# A minibinder against a DUF2267 domain-containing protein

Target sequence: MAEQVMSAFESSLDKTNVILKEIESAYGWPKEQRNQSYAALRTVLHLLRDRLPVSESAEFAQQLPVLLRGIYFDGWQPENVPIKLNRDDFLYEVRQGFPYDVEGGPQRVVQVVLDTLRRHVTQGEWQDVKSSMPRDLGAMIP

Starting binder: DDDEEELELLKFVAKNIKSLLKRLKYLKDLKNWPKAFKAVKEFYDEVLELFKEYKKENPDEDNDDIEDIDDIFDDLEKDIKEIRKIEEE

Here is the predicted structure of the unmutated complex.
């Protein structure tokens, strides 16, 4: 199969780019707005990472492409997780990391990114992520 | 110029692993520390393999970014050896 003959590095780049393109497609953003899809992905990944306990965050990260795993772990403070944020504080933090005015505001950004991530990890791992979340945040997790 | 972008990404990821290992070294009482270390160690192994593959595909490339990444991996190897000594005790 074509992907299996690609180098591991090229495969990791391709998988990361697929995730970014899926976010862009959900919004209809052109390729020139890659900074926006990257900001959306980084912001939501970091907030998800910080809501998870250390063991679950580590297990979830293993399913990310290696290059995206680097983004995921950038700035991680395992001694301070899980950080308890209610829904409104979570969405406020999204707006701080994603300072673009887009359709649906920060709630849609979270929904689009999480739905994209769901398609790129196993169903079992995604269920573990969902079960690690408090109920008020769980409603935003597809 | 995909090769330069690939090398910058490798450098970024290697620096993140270095930061993670330094934090984990000081957090040995962390709940589920062995799982966190295993995840970071696997991450290290995967990135090291990517870097070796990059060098294999670019054997004549010798620049400051290659040297920087080599230095980072030398430091990482040292950190991992220190952590393994802690695990053995």

Nothing here is measured: all structures and effects on binding are computed predictions.

## The two helices and their partners

Versus the running best, for now the starting binder, a mutant with E to L at position 6, L to W at position 50 and E to S at position 53 is predicted to bind equally well. In helix 1, L6 keeps the target's F9 and adds its L13. In helix 2, W50 holds the target's F9 and V66 but loses A8, and position 53 stays out of steady contact. The binder's F12 also leaves the target's G70. Gains and losses may cancel, and nothing is kept.

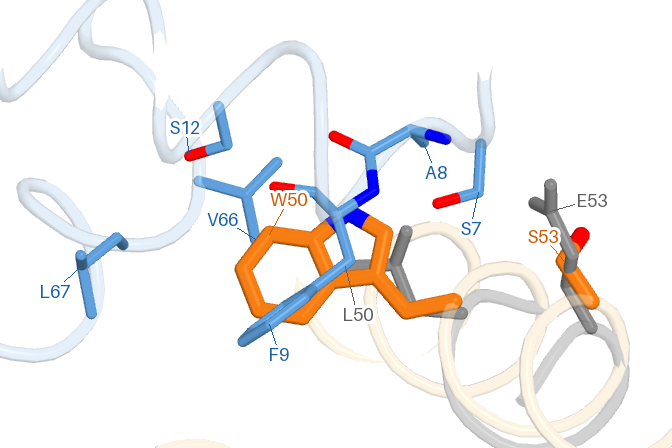
L to W at position 50 and E to S at position 53 near the target's A8, F9 and V66, with old side chains gray, new ones orange and target residues blue. Here and below, any dashes link polar atoms that lie close in one sampled model; some don't hold up in repeat predictions, and the text doesn't count them.

R to K at position 23 with L to M at position 27 leaves predicted binding flat against the running best. R23 in helix 1 lies against the target's Q77 and forms a salt bridge with E79. K23 instead hydrogen-bonds to the target's W76 backbone and touches P78, while M27 meets P78 and E79 as leucine does. One polar interaction seems to replace another. Neither substitution is kept.

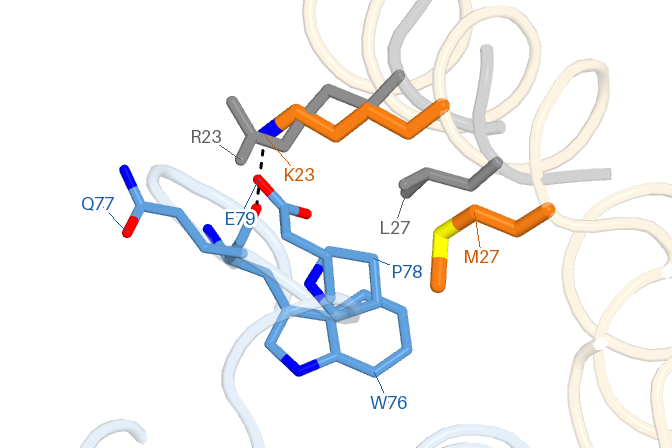
R to K at position 23 and L to M at position 27, beside the target's W76 to E79.

Under R to M at position 23, predicted binding is worse, and the mutant is dropped. The complex can no longer be placed reliably, so its contacts are unknown. Methionine cannot form a salt bridge with the target's E79 or donate a side-chain hydrogen bond as lysine does, which may explain the loss.

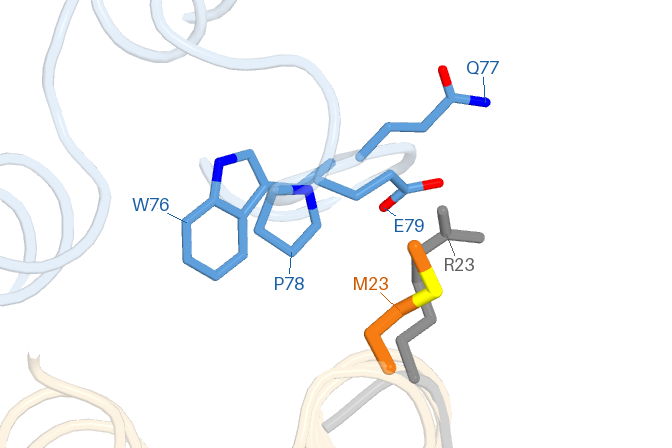
R to M at position 23, beside the target's W76 to E79.

Taken alone, A to L at position 39 may well bind the target less tightly than the running best, by the prediction. A39 in helix 2 sits against the target's A58 and Q62, and with leucine no dependable arrangement emerges. The larger side chain plausibly crowds a close approach between helices. Alanine stays.

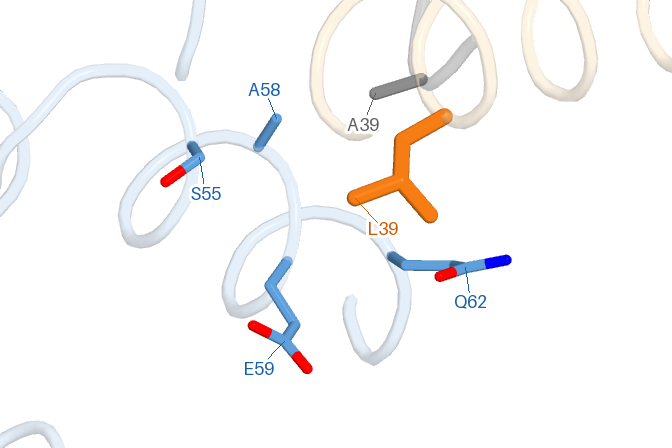
A to L at position 39, with the target's S55, A58, E59 and Q62.

## Helix 1 along the target's G70 to E79

The combined change of N to V at position 16 and L to M at position 27 is predicted to help binding greatly, and this mutant becomes the running best. N16 hydrogen-bonds to the target's G70 backbone and touches D74. V16 gives up that bond and rests against F73 and D74, while M27 keeps E79 but loses P78. Nearby, the binder's F12 gains the target's L67 and the binder's V13 gains V66, although helix 2 loses its salt bridge from K35 to the target's E59.

Better nonpolar packing along helix 1 probably outweighs the lost polar bonds. Valine is the likelier contributor, since M27 brings no gain when paired with K23, but neither substitution is tested alone.

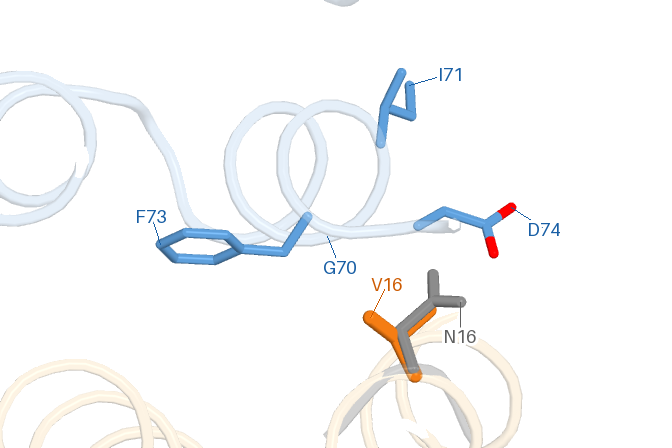
N to V at position 16, with the target's G70, I71, F73 and D74.

The mutant with L to K at position 20, R to I at position 23 and E to Q at position 46 is expected to bind far less avidly than the running best, and is discarded. Its position on the target is uncertain. It puts a charge where L20 meets the target's aromatic F73 and W76, and removes the salt bridges from R23 to the target's E79 and from E46 to its R69. Any of these could be costly.

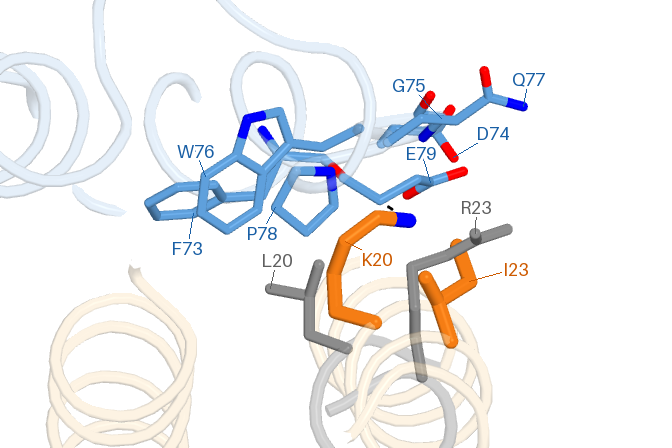
L to K at position 20 and R to I at position 23, along the target's F73 to E79.

Versus the running best, a mutant with F to M at position 12, V to I at position 16 and K to N at position 35 binds far worse in the prediction. F12 spreads across the target's L67, G70, I71 and D74, whereas M12 only grazes L67. I16 keeps the target's D74 but trades F73 for G70, and N35 retains S55. Losing the broad ring at position 12 looks the most damaging, though it is not isolated. All are rejected.

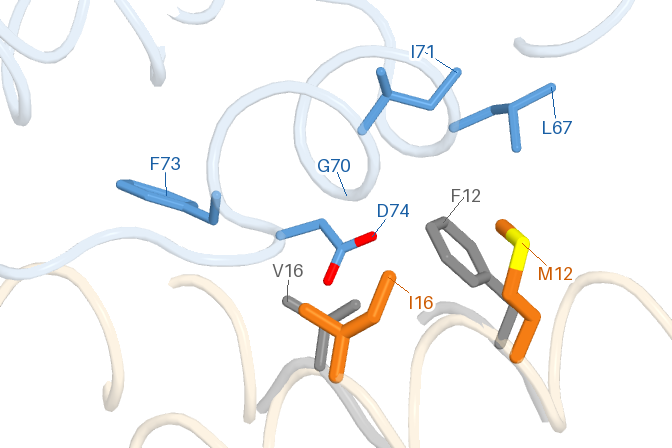
V to I at position 16 and F to M at position 12, with the target's L67, G70, I71, F73 and D74.

F to I at position 12, R to N at position 23 and F to L at position 43 together send predicted binding far below the running best. I12 makes no lasting contact, and N23 merely brushes the target's W76. In helix 2, L43 keeps the target's R69 and G70 but misses F73. As in the previous mutant, the binder's V13 leaves the target's V66. The smaller side chains appear unable to cover the same surface, and none is kept.

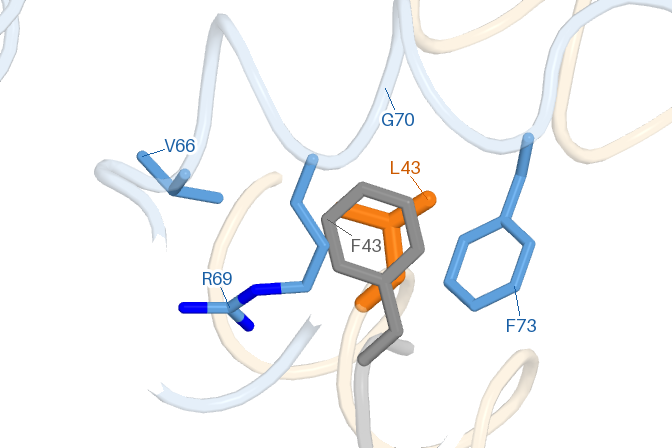
F to L at position 43, with the target's V66, R69, G70 and F73.

## The binder's loop and its flanking helices

Under L to H at position 30, predicted binding is better, giving a new running best. L30, in the binder's loop, leans on the target's P78 and E79. H30 stays against E79 and hydrogen-bonds to its backbone. The neighbors also engage: R23 lies closer along the target's E79, M27 regains P78, and N32 bonds to the P78 backbone. A target loop often leaves backbone groups free, so a side chain that can bond to them probably suits this spot better than leucine.

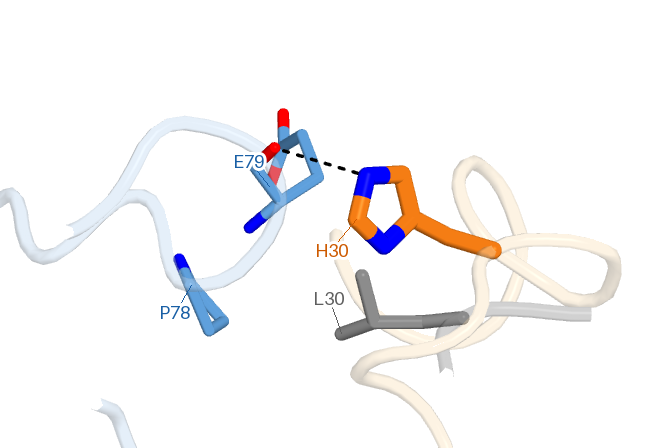
L to H at position 30, beside the target's P78 and E79.

Taken alone, F to H at position 43 may well bind as tightly as the running best, according to the model. H43 keeps the target's R69 and F73 and loses G70, which the binder's V13 picks up. Other contacts shift in both directions. A flat ring seems adequate here even when it is more polar, but without a gain F43 stays.

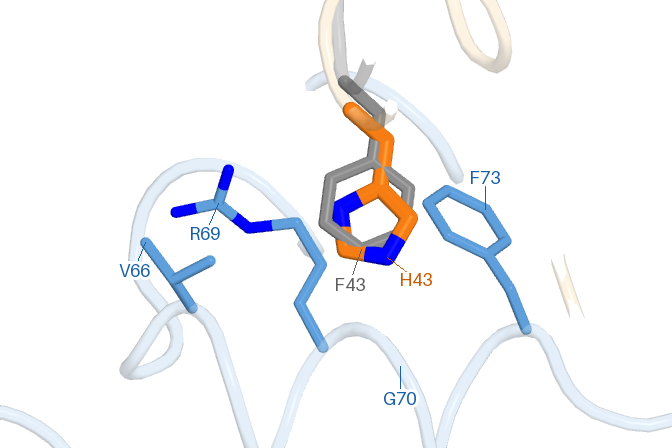
F to H at position 43, with the target's V66, R69, G70 and F73.

The double change of V to N at position 16 and F to D at position 43 is predicted to hurt binding severely, and is dropped. No trustworthy complex results. Both original side chains touch the target's F73, so making both polar presumably strips that ring of nonpolar partners.

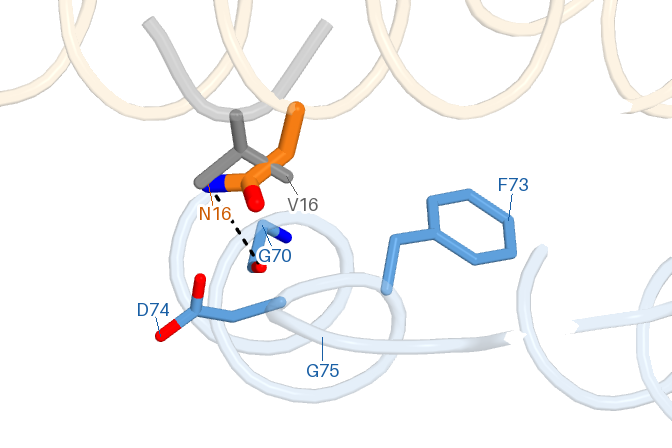
V to N at position 16, with the target's G70, F73, D74 and G75.

The mutant with R to W at position 23 and A to F at position 36 is expected to bind about as the running best does, and is not adopted. W23 loses the salt bridge but hydrogen-bonds to the target's W76 backbone and covers Q77, P78 and E79. F36, in helix 2, exchanges the target's P78 for V54 and W76. Position 23 may therefore manage without a charge if it can still donate a hydrogen bond, although F36 could be compensating.

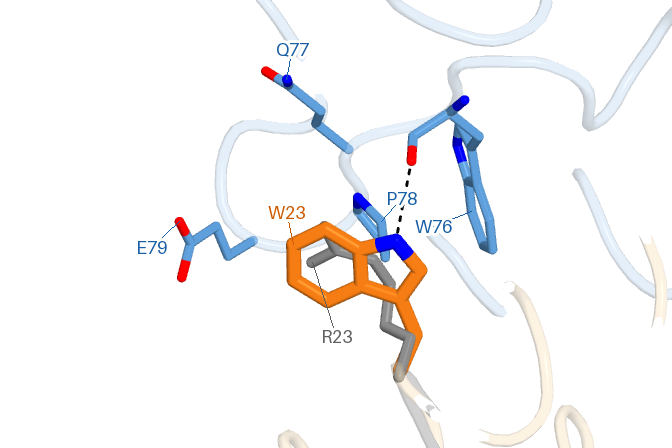
R to W at position 23 near the target's W76 to E79, with the old binder laid onto the new pose.

## Helix 1 and the target's N-terminal region

Versus the running best, a mutant with L to A at position 9, L to F at position 10 and L to M at position 50 is predicted to bind better, and takes its place. A9 keeps the target's F9 but releases L67, which the binder's V13 now reaches. F10 meets the target's F9, and M50 retains leucine's partners A8, F9 and V66. The binder's E46 also gains the target's V66.

The partners change little, so the contacts do not fully explain the gain. A small residue, a ring and a flexible chain may fit more snugly around the target's F9, but no single substitution can be credited.

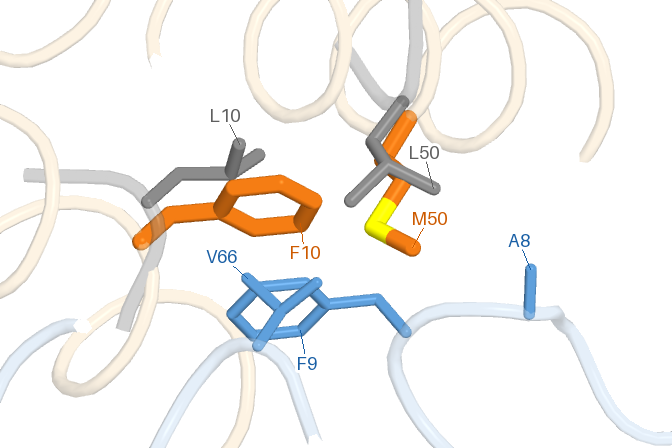
L to M at position 50 and L to F at position 10, with the target's A8, F9 and V66.

E to Y at position 6 with E to A at position 42 leaves modelled binding level with the running best. Y6 still touches the target's E10 and L13, giving up hydrogen bonds to S7 and the E10 backbone but also removing a negative charge near E10. A42 loses a hydrogen bond to the target's Q62. Either these bonds matter little or reduced repulsion offsets them. Both glutamates remain.

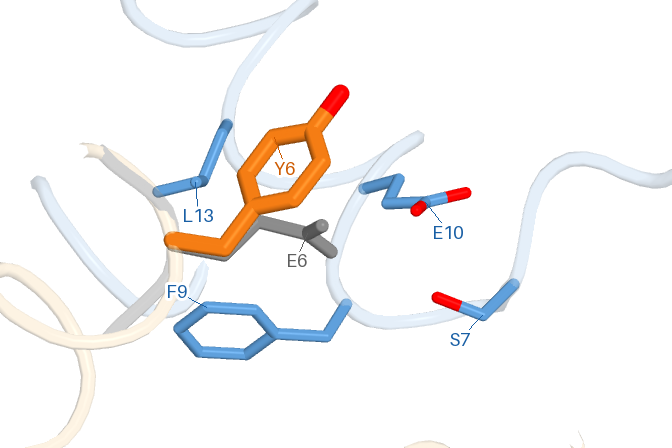
E to Y at position 6, with the target's S7, F9, E10 and L13.

Under R to K at position 23, now on its own, predicted binding is essentially unaffected. This time K23 preserves the salt bridge to the target's E79, and it touches P78 in place of Q77. Either basic residue appears to serve, and arginine is retained.

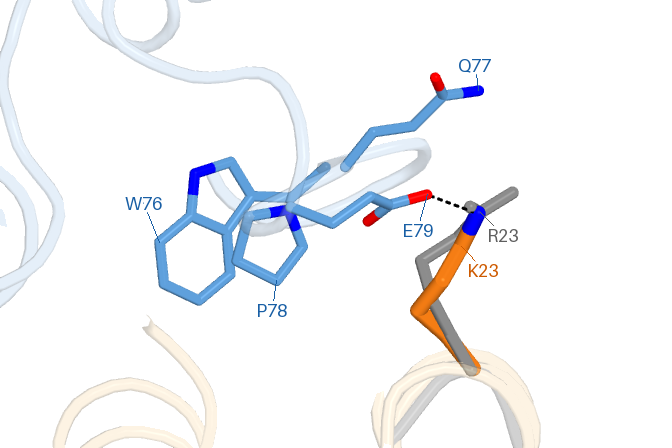
R to K at position 23, beside the target's W76 to E79.

## Helix 2 and its neighbors across from the target's R69

Taken alone, F to D at position 43 may well bind less tightly than the running best, the prediction suggests. D43 forms a salt bridge with the target's R69 but gives up the ring's packing against R69, G70 and F73. Along helix 2, K35, E42 and E46 lose their contacts with the target's S55, Q62 and V66, respectively. A new charge pair apparently cannot repay the lost surface, so F43 stays.

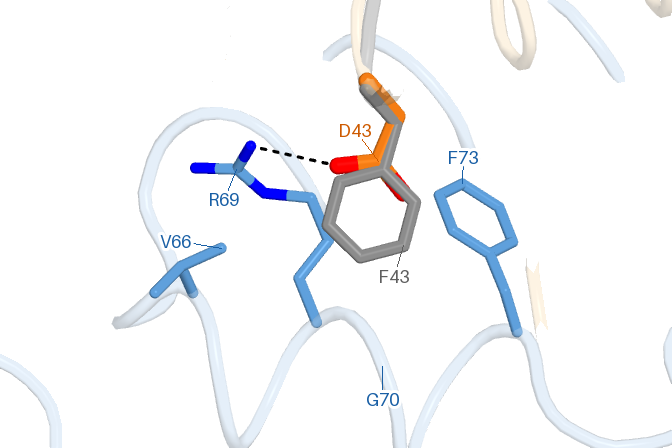
F to D at position 43, with the target's V66, R69, G70 and F73.

The triple change of N to I at position 32, A to L at position 36 and F to D at position 43 is predicted to hurt binding badly, and is set aside. The model cannot settle on a placement. Beyond the known cost of D43, isoleucine cannot make N32's hydrogen bonds to the target's P78 and V81 backbone. Bulk at position 36 is a less obvious cause, since phenylalanine is tolerated there alongside W23.

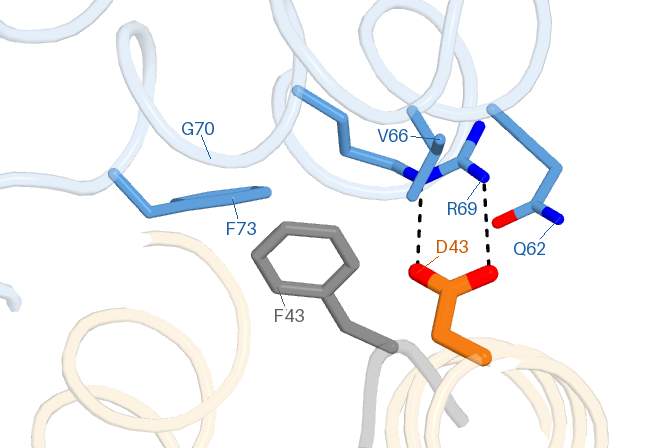
F to D at position 43, with the target's Q62, V66, R69, G70 and F73.

The mutant with F to N at position 10, R to Y at position 23 and A to L at position 39 is expected to bind far less avidly than the running best, and is rejected. N10 loses the target's F9. Y23 bonds to the backbone of the target's F73 and W76, and L39 presses on A58 and E59, but the binder now sits differently. These new contacts thus come with a shifted interface, perhaps forced by the bulk of L39, which is also unfavorable alone.

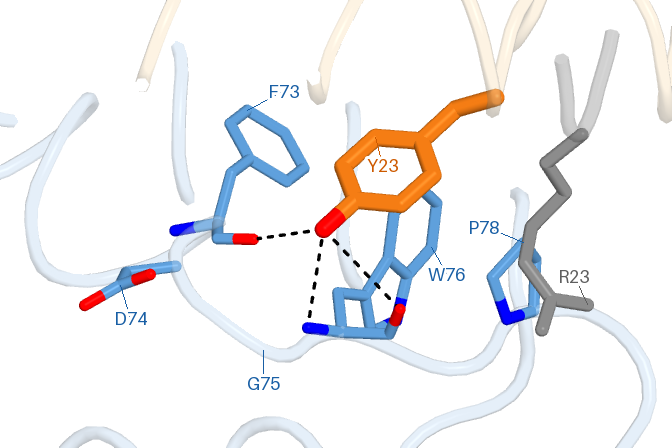
R to Y at position 23 near the target's F73, W76 and P78, with the old binder laid onto the new pose.

Versus the running best, a mutant with E to L at position 5, F to M at position 12 and F to W at position 43 is predicted to bind worse, and is not kept. L5 settles against the target's L13, and W43 retains R69, G70 and F73. M12, however, holds only G70, losing L67, I71 and D74. Position 12 is again the likeliest source of the loss.

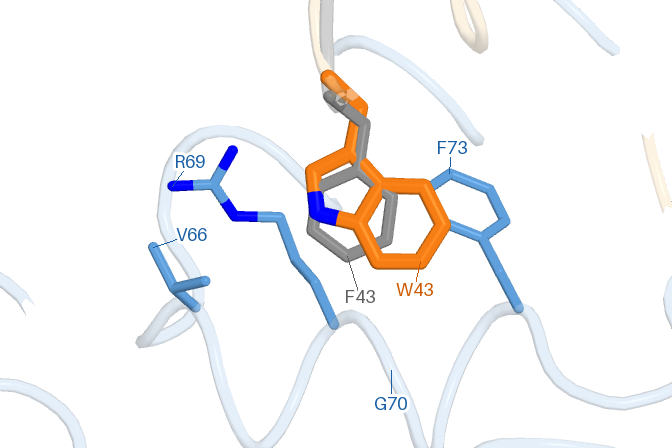
F to W at position 43, with the target's V66, R69, G70 and F73.

## What the target wants

The best design overall carries A9, F10, V16, M27, H30 and M50. It is predicted to bind far better than the starting binder, with a confidently modelled interface.

Final binder: DDDEEELEAFKFVAKVIKSLLKRLKYMKDHKNWPKAFKAVKEFYDEVLEMFKEYKKENPDEDNDDIEDIDDIFDDLEKDIKEIRKIEEE

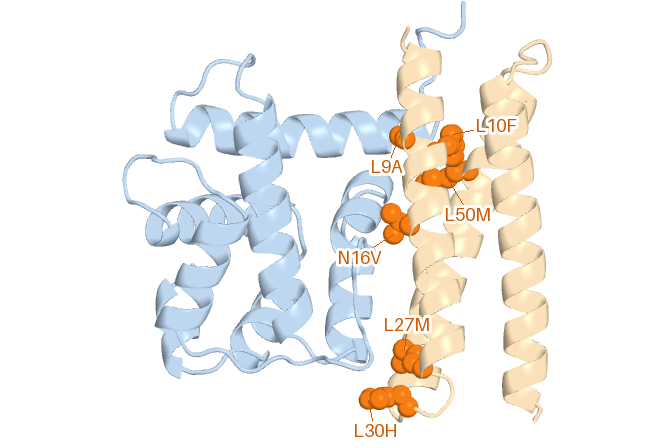
The whole final complex, with the target pale blue, the binder pale orange and side chains that differ from the start as orange spheres.

The predictions favor a nonpolar center with polar bonds at its edge. In the center, the binder's F12 covers the target's L67, G70, I71 and D74, while V16, L20 and a ring at position 43, phenylalanine or histidine, surround the target's F73. The target's F9 is best served by the binder's A9, F10 and M50 as a set.

Along the target's W76 to V81 loop, the predictions favor hydrogen-bond donors: arginine or lysine at binder position 23, histidine at 30 and probably asparagine at 32. The binder's E46 pairs with the target's R69, though its value is never isolated.

The predictions argue against leucine in place of the small A39, methionine at position 23, and aspartate at position 43 despite its salt bridge. On the weaker evidence of combined substitutions, they also discourage replacing F12 or putting polar side chains at binder positions 10, 16 and 20.